Substitutions in a minibinder against an SRPBCC protein

The target is a ligand-binding SRPBCC domain-containing protein from Burkholderiales.

Target sequence: MQEEFTIDSTLNVSPSTLWASTFMNSVNWELWPLVRMTAPLAWRDYPPERWESGRLLFRSWVLLLGVLPVDLHSFRLKHIDAGEGFQENSSSWLNREWNHERKLLPAAGGCRVIDHISVVGRVPLLTALLMPVYRLVFRHRHARLRRKYGQVSN

Starting binder: DELDEELKKFFKKLGIDFGEELFKLFKISYTFKSALAGELPTEEEIKQDAFQFVEGIGDIELTDEQKEEFSRLIKKDIKKILKKIKKKLS

Backbone model:
């Protein structure tokens, strides 16, 4: 059973500037302090346009509050449109499929960031309980982005 | 035992408070959730995941020497984890 949600914000930053800062370290900045996702050192600042699509890139511990291991996430990219976004098609201990698409669209005064998340969990009841948590985490990530870059009203 | 004391000292040298306790959580979580996902990891995969866990909770990078020391300290734990996963999957 697939469950999904979308979160969007319009930020006072250009799409190209936002894309250029797209690394695992940037993801962890967005997640702080709720969650930390580990990455090998070589991948933390490695530009996404050098990442291969279609194969396992690395496994990432999902650490609640930076310490409690709640999942082990296997990162895979389906597609990368440099400057415009990416499509992640991953799996984890909890989720058979974790699909995350981030789009960076030009908008008056900045960039509209749209995150679309689609989940196929391994345990349906647990997944139903976790979906509000995932939504909250992405709302937090967008609040962090708005703090860093500023919000543009649309 | 002596390996437990060495492991505690290892985490203390790295500046990781409660490192031994957090590693117990790693072992439990790995065993249960890997089996839940239907995964049968190799010993090497468990070891690499353990390195990343320590690096993550400590916000550090382990040197090759530290990885070798840690590998020696947890060798029995890794084998026990794998054995338990095999039982749950069989």
């Amino acid at each position: 059973m697939q469950e999904e949600f979308t979160i969007d914000s319009t930020l006072n930053v250009s799409p190209s500037t936002l894309w250029a800062s797209t690394f695992m370290n940037s993801v962890n900045w967005e997640l702080w302090p709720l969650v930390r996702m580990t990455a090998p050192l070589a991948w933390r600042d490695y530009p996404p346009e050098r990442w291969e699509s279609g194969r396992l890139l690395f496994r990432s511990w999902v650490l609640l509050l930076g310490v409690l291991p709640v999942d082990l996430h296997s990162f895979r990219l389906k597609h990368i449109d440099a400057g415009e976004g990416f499509q992640e098609n991953s799996s984890s201990w909890l989720n058979r499929e974790w699909n995350h698409e981030r789009k960076l669209l030009p908008a008056a005064g900045g960039c509209r960031v749209i995150d679309h998340i689609s989940v196929v969990g391994r345990v349906p009841l647990l997944t139903a309980l976790l979906m509000p948590v995932y939504r909250l985490v992405f709302r937090h990530r967008h609040a962090r982005l708005r703090r860093k870059y500023g919000q543009v009203s649309n | 035992d002596e390996l437990d004391e060495e492991l505690k000292k290892f985490f203390k040298k790295l500046g990781i408070d409660f490192g031994e306790e957090l590693f117990k959580l790693f072992k439990i979580s790995y065993t249960f959730k890997s089996a839940l996902a239907g995964e049968l990891p190799t010993e090497e995969e468990i070891k690499q995941d353990a390195f990343q866990f320590v690096e993550g909770i400590g916000d550090i990078e382990l040197t090759d020497e530290q990885k070798e020391e840690f590998s020696r300290l947890i060798k029995k734990d890794i084998k026990k984890i794998l054995k338990k996963i095999k039982k749950k999957l069989s």

Every structure and binding outcome here is computed, and none has been measured.

Problem 1. Would ordering Y30R give a better binder than the starting design, our first incumbent?

Solution. No, it is predicted to be far worse. Binder Y30, on helix 2, lies against target W61 and W93, whereas the arginine variant cannot be placed reliably. These tryptophans probably prefer an aromatic neighbour to a flexible, charged one.

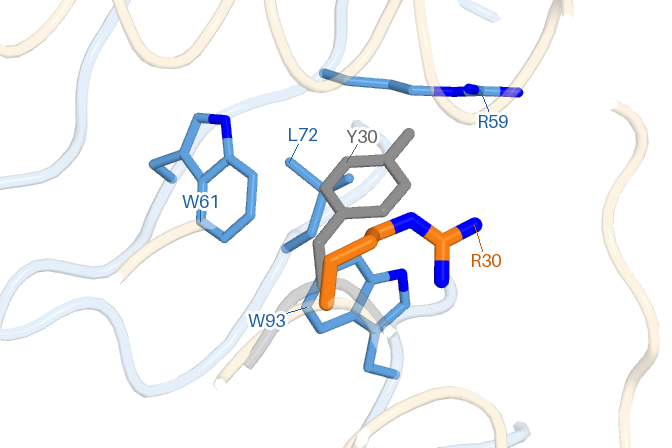
Y30R, with the old side chain gray, the new one orange, and target R59, W61, L72 and W93 blue. Here and below, any dashes link polar atoms that lie close in one sampled model; the text follows the consensus of the predictions, so the two can differ.

Problem 2. With L25F, K33L, F53T and G56V, is binding tightened or loosened?

Solution. Greatly loosened, the prediction says, and no dependable complex emerges. The substitutions remove binder K33's hydrogen bond to the target V70 backbone and binder F53's ring from against target W61, L63 and P69. They also enlarge two lightly touching residues, so blame cannot be assigned.

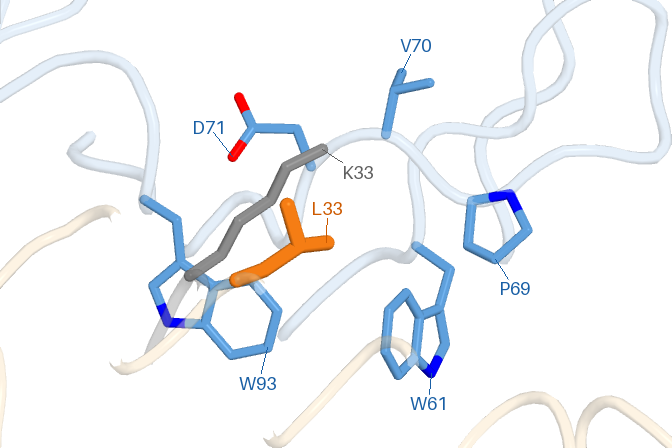
K33L near target P69, V70 and W93.

Problem 3. What do S34Y, I57W and D59W do to binding?

Solution. They sharply weaken predicted binding and leave the pose uncertain. In the incumbent, S34 grazes target W93, I57 rests on target V67, and D59 forms a salt bridge with target R36. Three bulky rings may crowd these sites, and tryptophan cannot replace the charge.

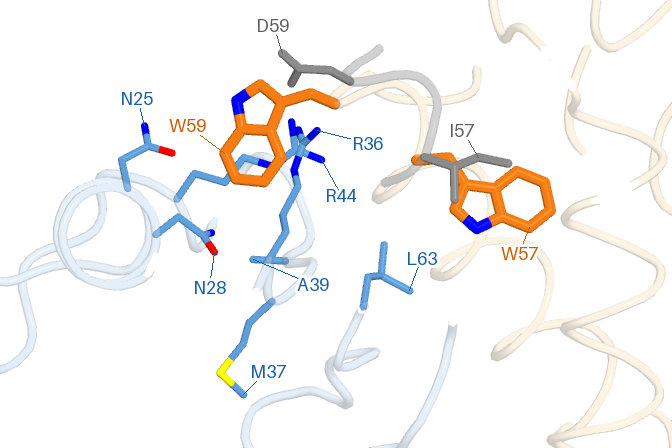
D59W and I57W near target R36, R44 and L63.

Problem 4. What is the effect of S29A, A37P and I60V on binding?

Solution. Positive, by a large predicted margin, and this becomes the incumbent. Binder position 29 trades a hydrogen bond to the target P69 backbone for nonpolar contact with that residue. In the binder's loops, P37 meets target R122 and V123 where alanine met W93 and R122, and V60 stays peripheral.

Binder L25 now nestles against target L68 and P69, and binder L36 against target W93. Better hydrophobic packing plausibly outweighs losing binder K33's hydrogen bond and binder E39's salt bridge to target R59, though no substitution is isolated.

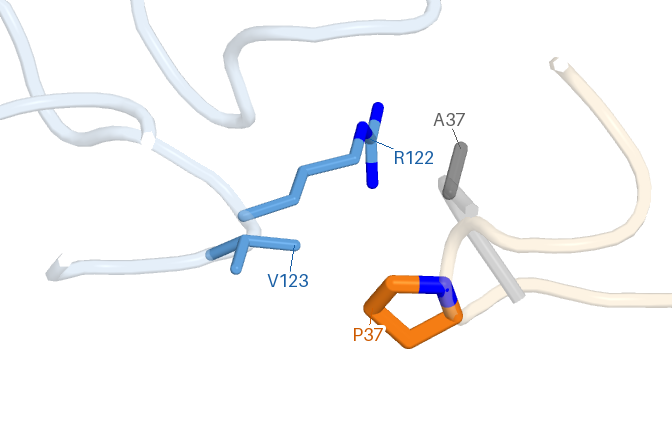
A37P near target R122 and V123, with the old binder laid onto the new pose.

Problem 5. Would ordering L22V, Y30A, E55Q and I57A give a better binder?

Solution. No, a much worse one is expected. Binder positions 22, 55 and 57 have only glancing contacts to lose, but A30 gives up Y30's packing with target W61 and hardly reaches target W93. The missing ring is the likeliest cause, although unproven.

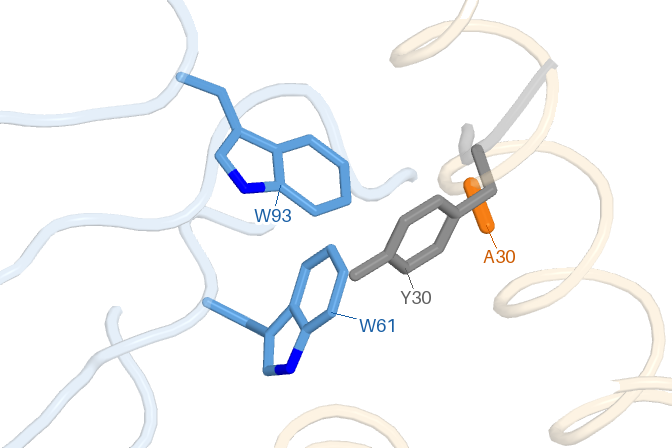
Y30A beside target W61 and W93.

Problem 6. With F26E, A29P, F53W and E61I, is binding tightened or loosened?

Solution. Severely loosened in the model, with no trustworthy pose. Binder F26 and A29 normally contact target W61 and P69, respectively. Glutamate puts a charge against that nonpolar surface and proline may distort helix 2, so either could contribute.

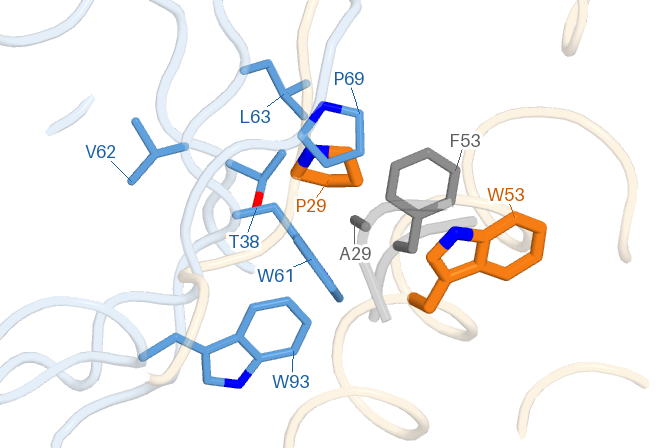
F53W and A29P near target W61, L63 and P69, with the variant laid onto the earlier pose.

Problem 7. What do A29G, K33I, D49T and D59E do to binding?

Solution. They greatly weaken computed binding, and the binder's placement becomes unclear. Its D49, on helix 3, pairs with target R59, hydrogen-bonds through backbone to target W61 and touches target L72. Threonine cannot keep the salt bridge, and G29 may destabilize helix 2, but these effects cannot be separated.

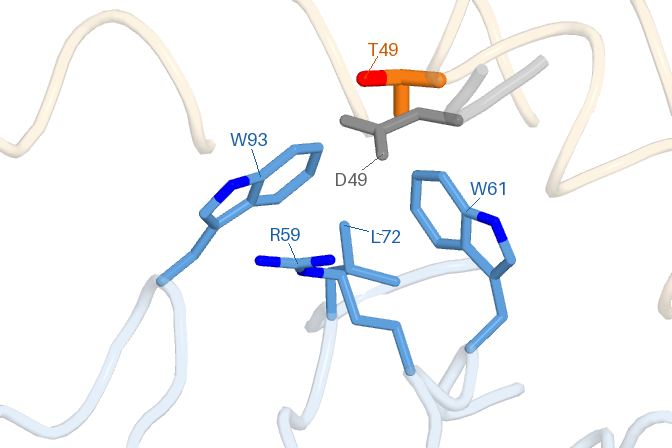
D49T near target R59, W61 and L72.

Problem 8. How do F53W, G56A and I57H affect binding?

Solution. Negatively, with a large predicted loss. On binder helix 3, W53 keeps target W61 and P69 and adds L63, which binder H57 also meets, while A56 reaches target T38. Binder L25 loses its packing with target L68, but the mostly richer contacts do not explain such a drop.

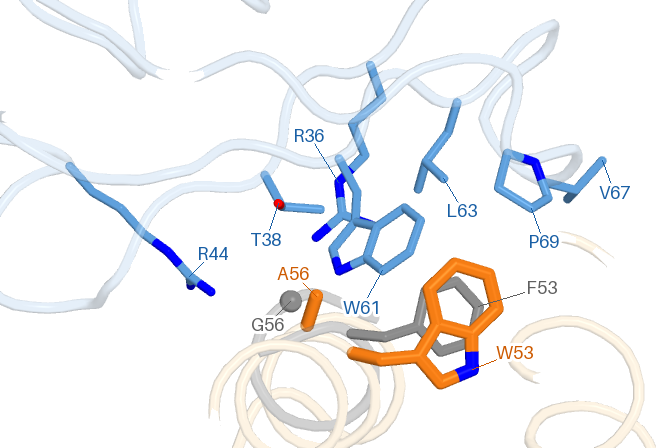
F53W and G56A near target T38, W61, L63 and P69.

Problem 9. Would ordering G56S give a better binder?

Solution. No, the prediction is far worse. Serine retains glycine's backbone hydrogen bond to target R36 and adds contact with target T38, while binder Q52 gains a hydrogen bond to the target R59 backbone. These contacts reveal no penalty. Perhaps a side chain here disturbs how helix 3 seats.

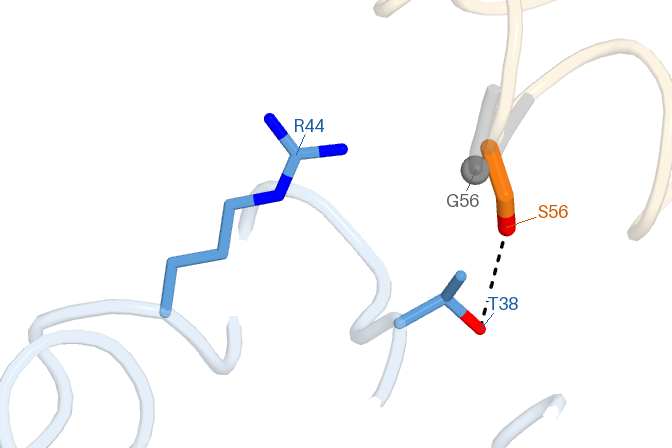
G56S beside target T38 and R44.

Problem 10. With A29Y, F53Y, E55D and G56I, is binding tightened or loosened?

Solution. Much loosened, as modelled, with no reliable arrangement of the pair. The incumbent's small A29 and G56 lie against target P69 and R36, respectively, where tyrosine and isoleucine may not fit.

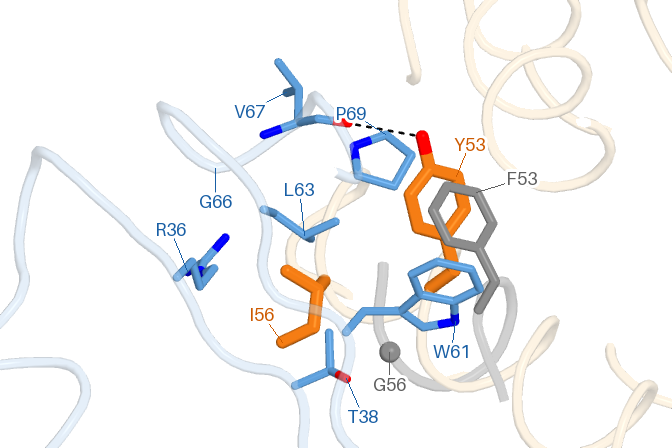
F53Y and G56I near target R36, T38, W61 and P69.

Problem 11. What does G56D do to binding?

Solution. It weakens predicted binding. Aspartate presses on target T38, and the backbone hydrogen bond switches from target R36 to R44. Despite gains elsewhere, binder L25 loses its packing with target L68, and binder D49 its links to target W61 and L72. Again, a side chain at 56 seems to shift the interface.

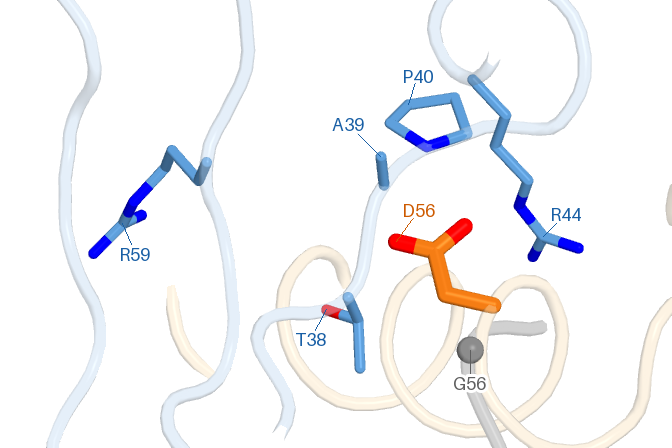
G56D near target T38, R44 and R59.

Problem 12. What is the effect of Y30W, F53H, E55H and E61Q on binding?

Solution. Negative, heavily so in the prediction, and the pose is unresolved. Binder E55 and E61 only skim the target, whereas binder Y30 and F53 both contact target W61. Enlarging one ring while making the other more polar may spoil that cluster.

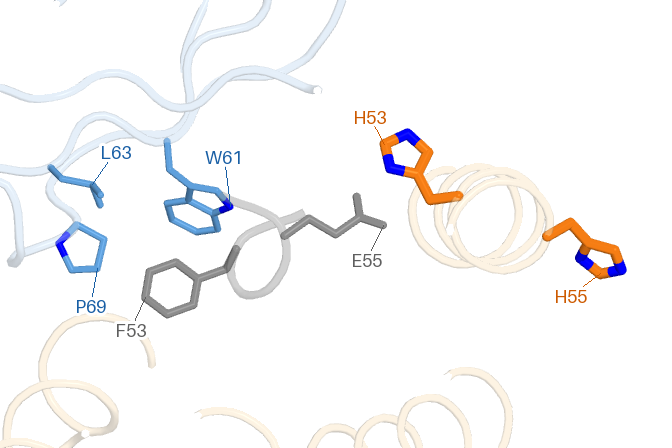
F53H and E55H with target W61, L63 and P69, the variant laid onto the earlier pose.

Problem 13. Would ordering F53W alone give a better binder?

Solution. Yes, a better one is predicted, and it becomes the incumbent. Binder W53 stays against target W61, while both it and binder L25 lose packing with target P69. The broader ring may suit W61, but the contacts do not explain the gain. The losses in trials 6 and 8 therefore seem to depend on the accompanying substitutions.

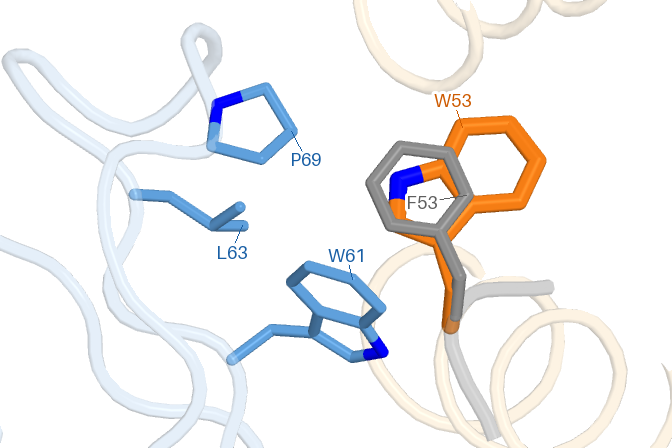
F53W beside target W61, L63 and P69.

Problem 14. With A29G, Y30R and I57V, is binding tightened or loosened?

Solution. Drastically loosened, by computation, with no credible pose. Binder I57 has only light contacts, but A29 sits against target P69 and W93, and Y30 against target W61 and W93. Glycine removes a packing methyl group, and Y30R, harmful alone in trial 1, may suffice to explain the result.

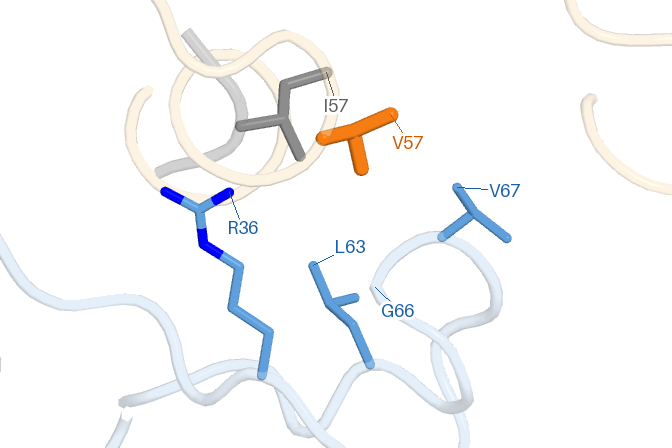
I57V near target R36, L63 and V67.

Problem 15. What do F32L, K33F, W53F and D59N do to binding?

Solution. They strengthen predicted binding, giving a new incumbent. Where binder K33 met only target W93, F33 spans target V70, W93 and L94, while binder position 32 lets go of L94. Restored binder F53 regains target P69, and binder N59 replaces a salt bridge to target R44 with a hydrogen bond. Binder S34 and P37 also close onto target W93. Fuller cover of this hydrophobic patch is a plausible cause, but F33 is not tested alone.

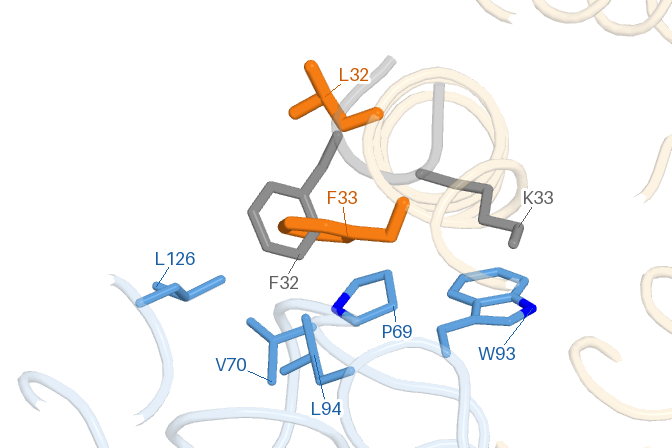
K33F and F32L near target V70, W93 and L94.

The best design overall comes from trial 15. It carries S29A, F32L, K33F, A37P, D59N and I60V, and is predicted to bind far better than the start.

Final binder: DELDEELKKFFKKLGIDFGEELFKLFKIAYTLFSALPGELPTEEEIKQDAFQFVEGIGNVELTDEQKEEFSRLIKKDIKKILKKIKKKLS

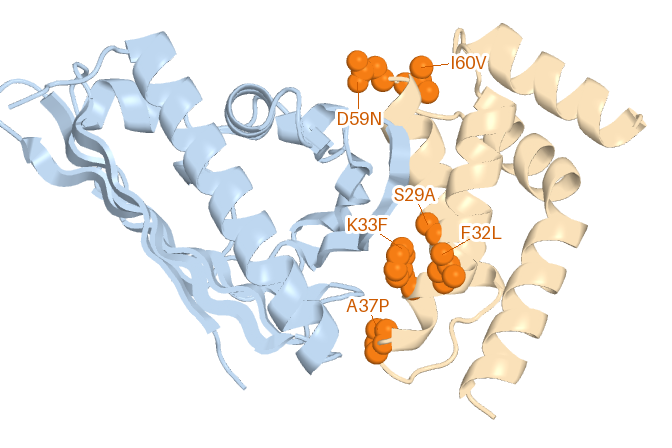
The final complex, with the target pale blue, the binder pale orange, and side chains that differ from the start as orange spheres.

The predictions favor a largely nonpolar binder face around target W61 and W93. On helix 2, that means aromatic F26, Y30 and F33, a small alanine at 29 against target P69, and leucines at 25 and 36, followed by P37 in the loop. On helix 3, they favor phenylalanine or tryptophan at 53, aspartate at 49 opposite target R59, and glycine at 56 beside target R36. Aspartate or asparagine at binder position 59 can engage target R44.

The clearest things to avoid are arginine at binder position 30 and a side chain at 56. Variants with a charge at 26, glycine, proline or tyrosine at 29, or threonine at 49 also fare badly, though these are tried only in combination. Added contacts alone do not guarantee better predicted binding.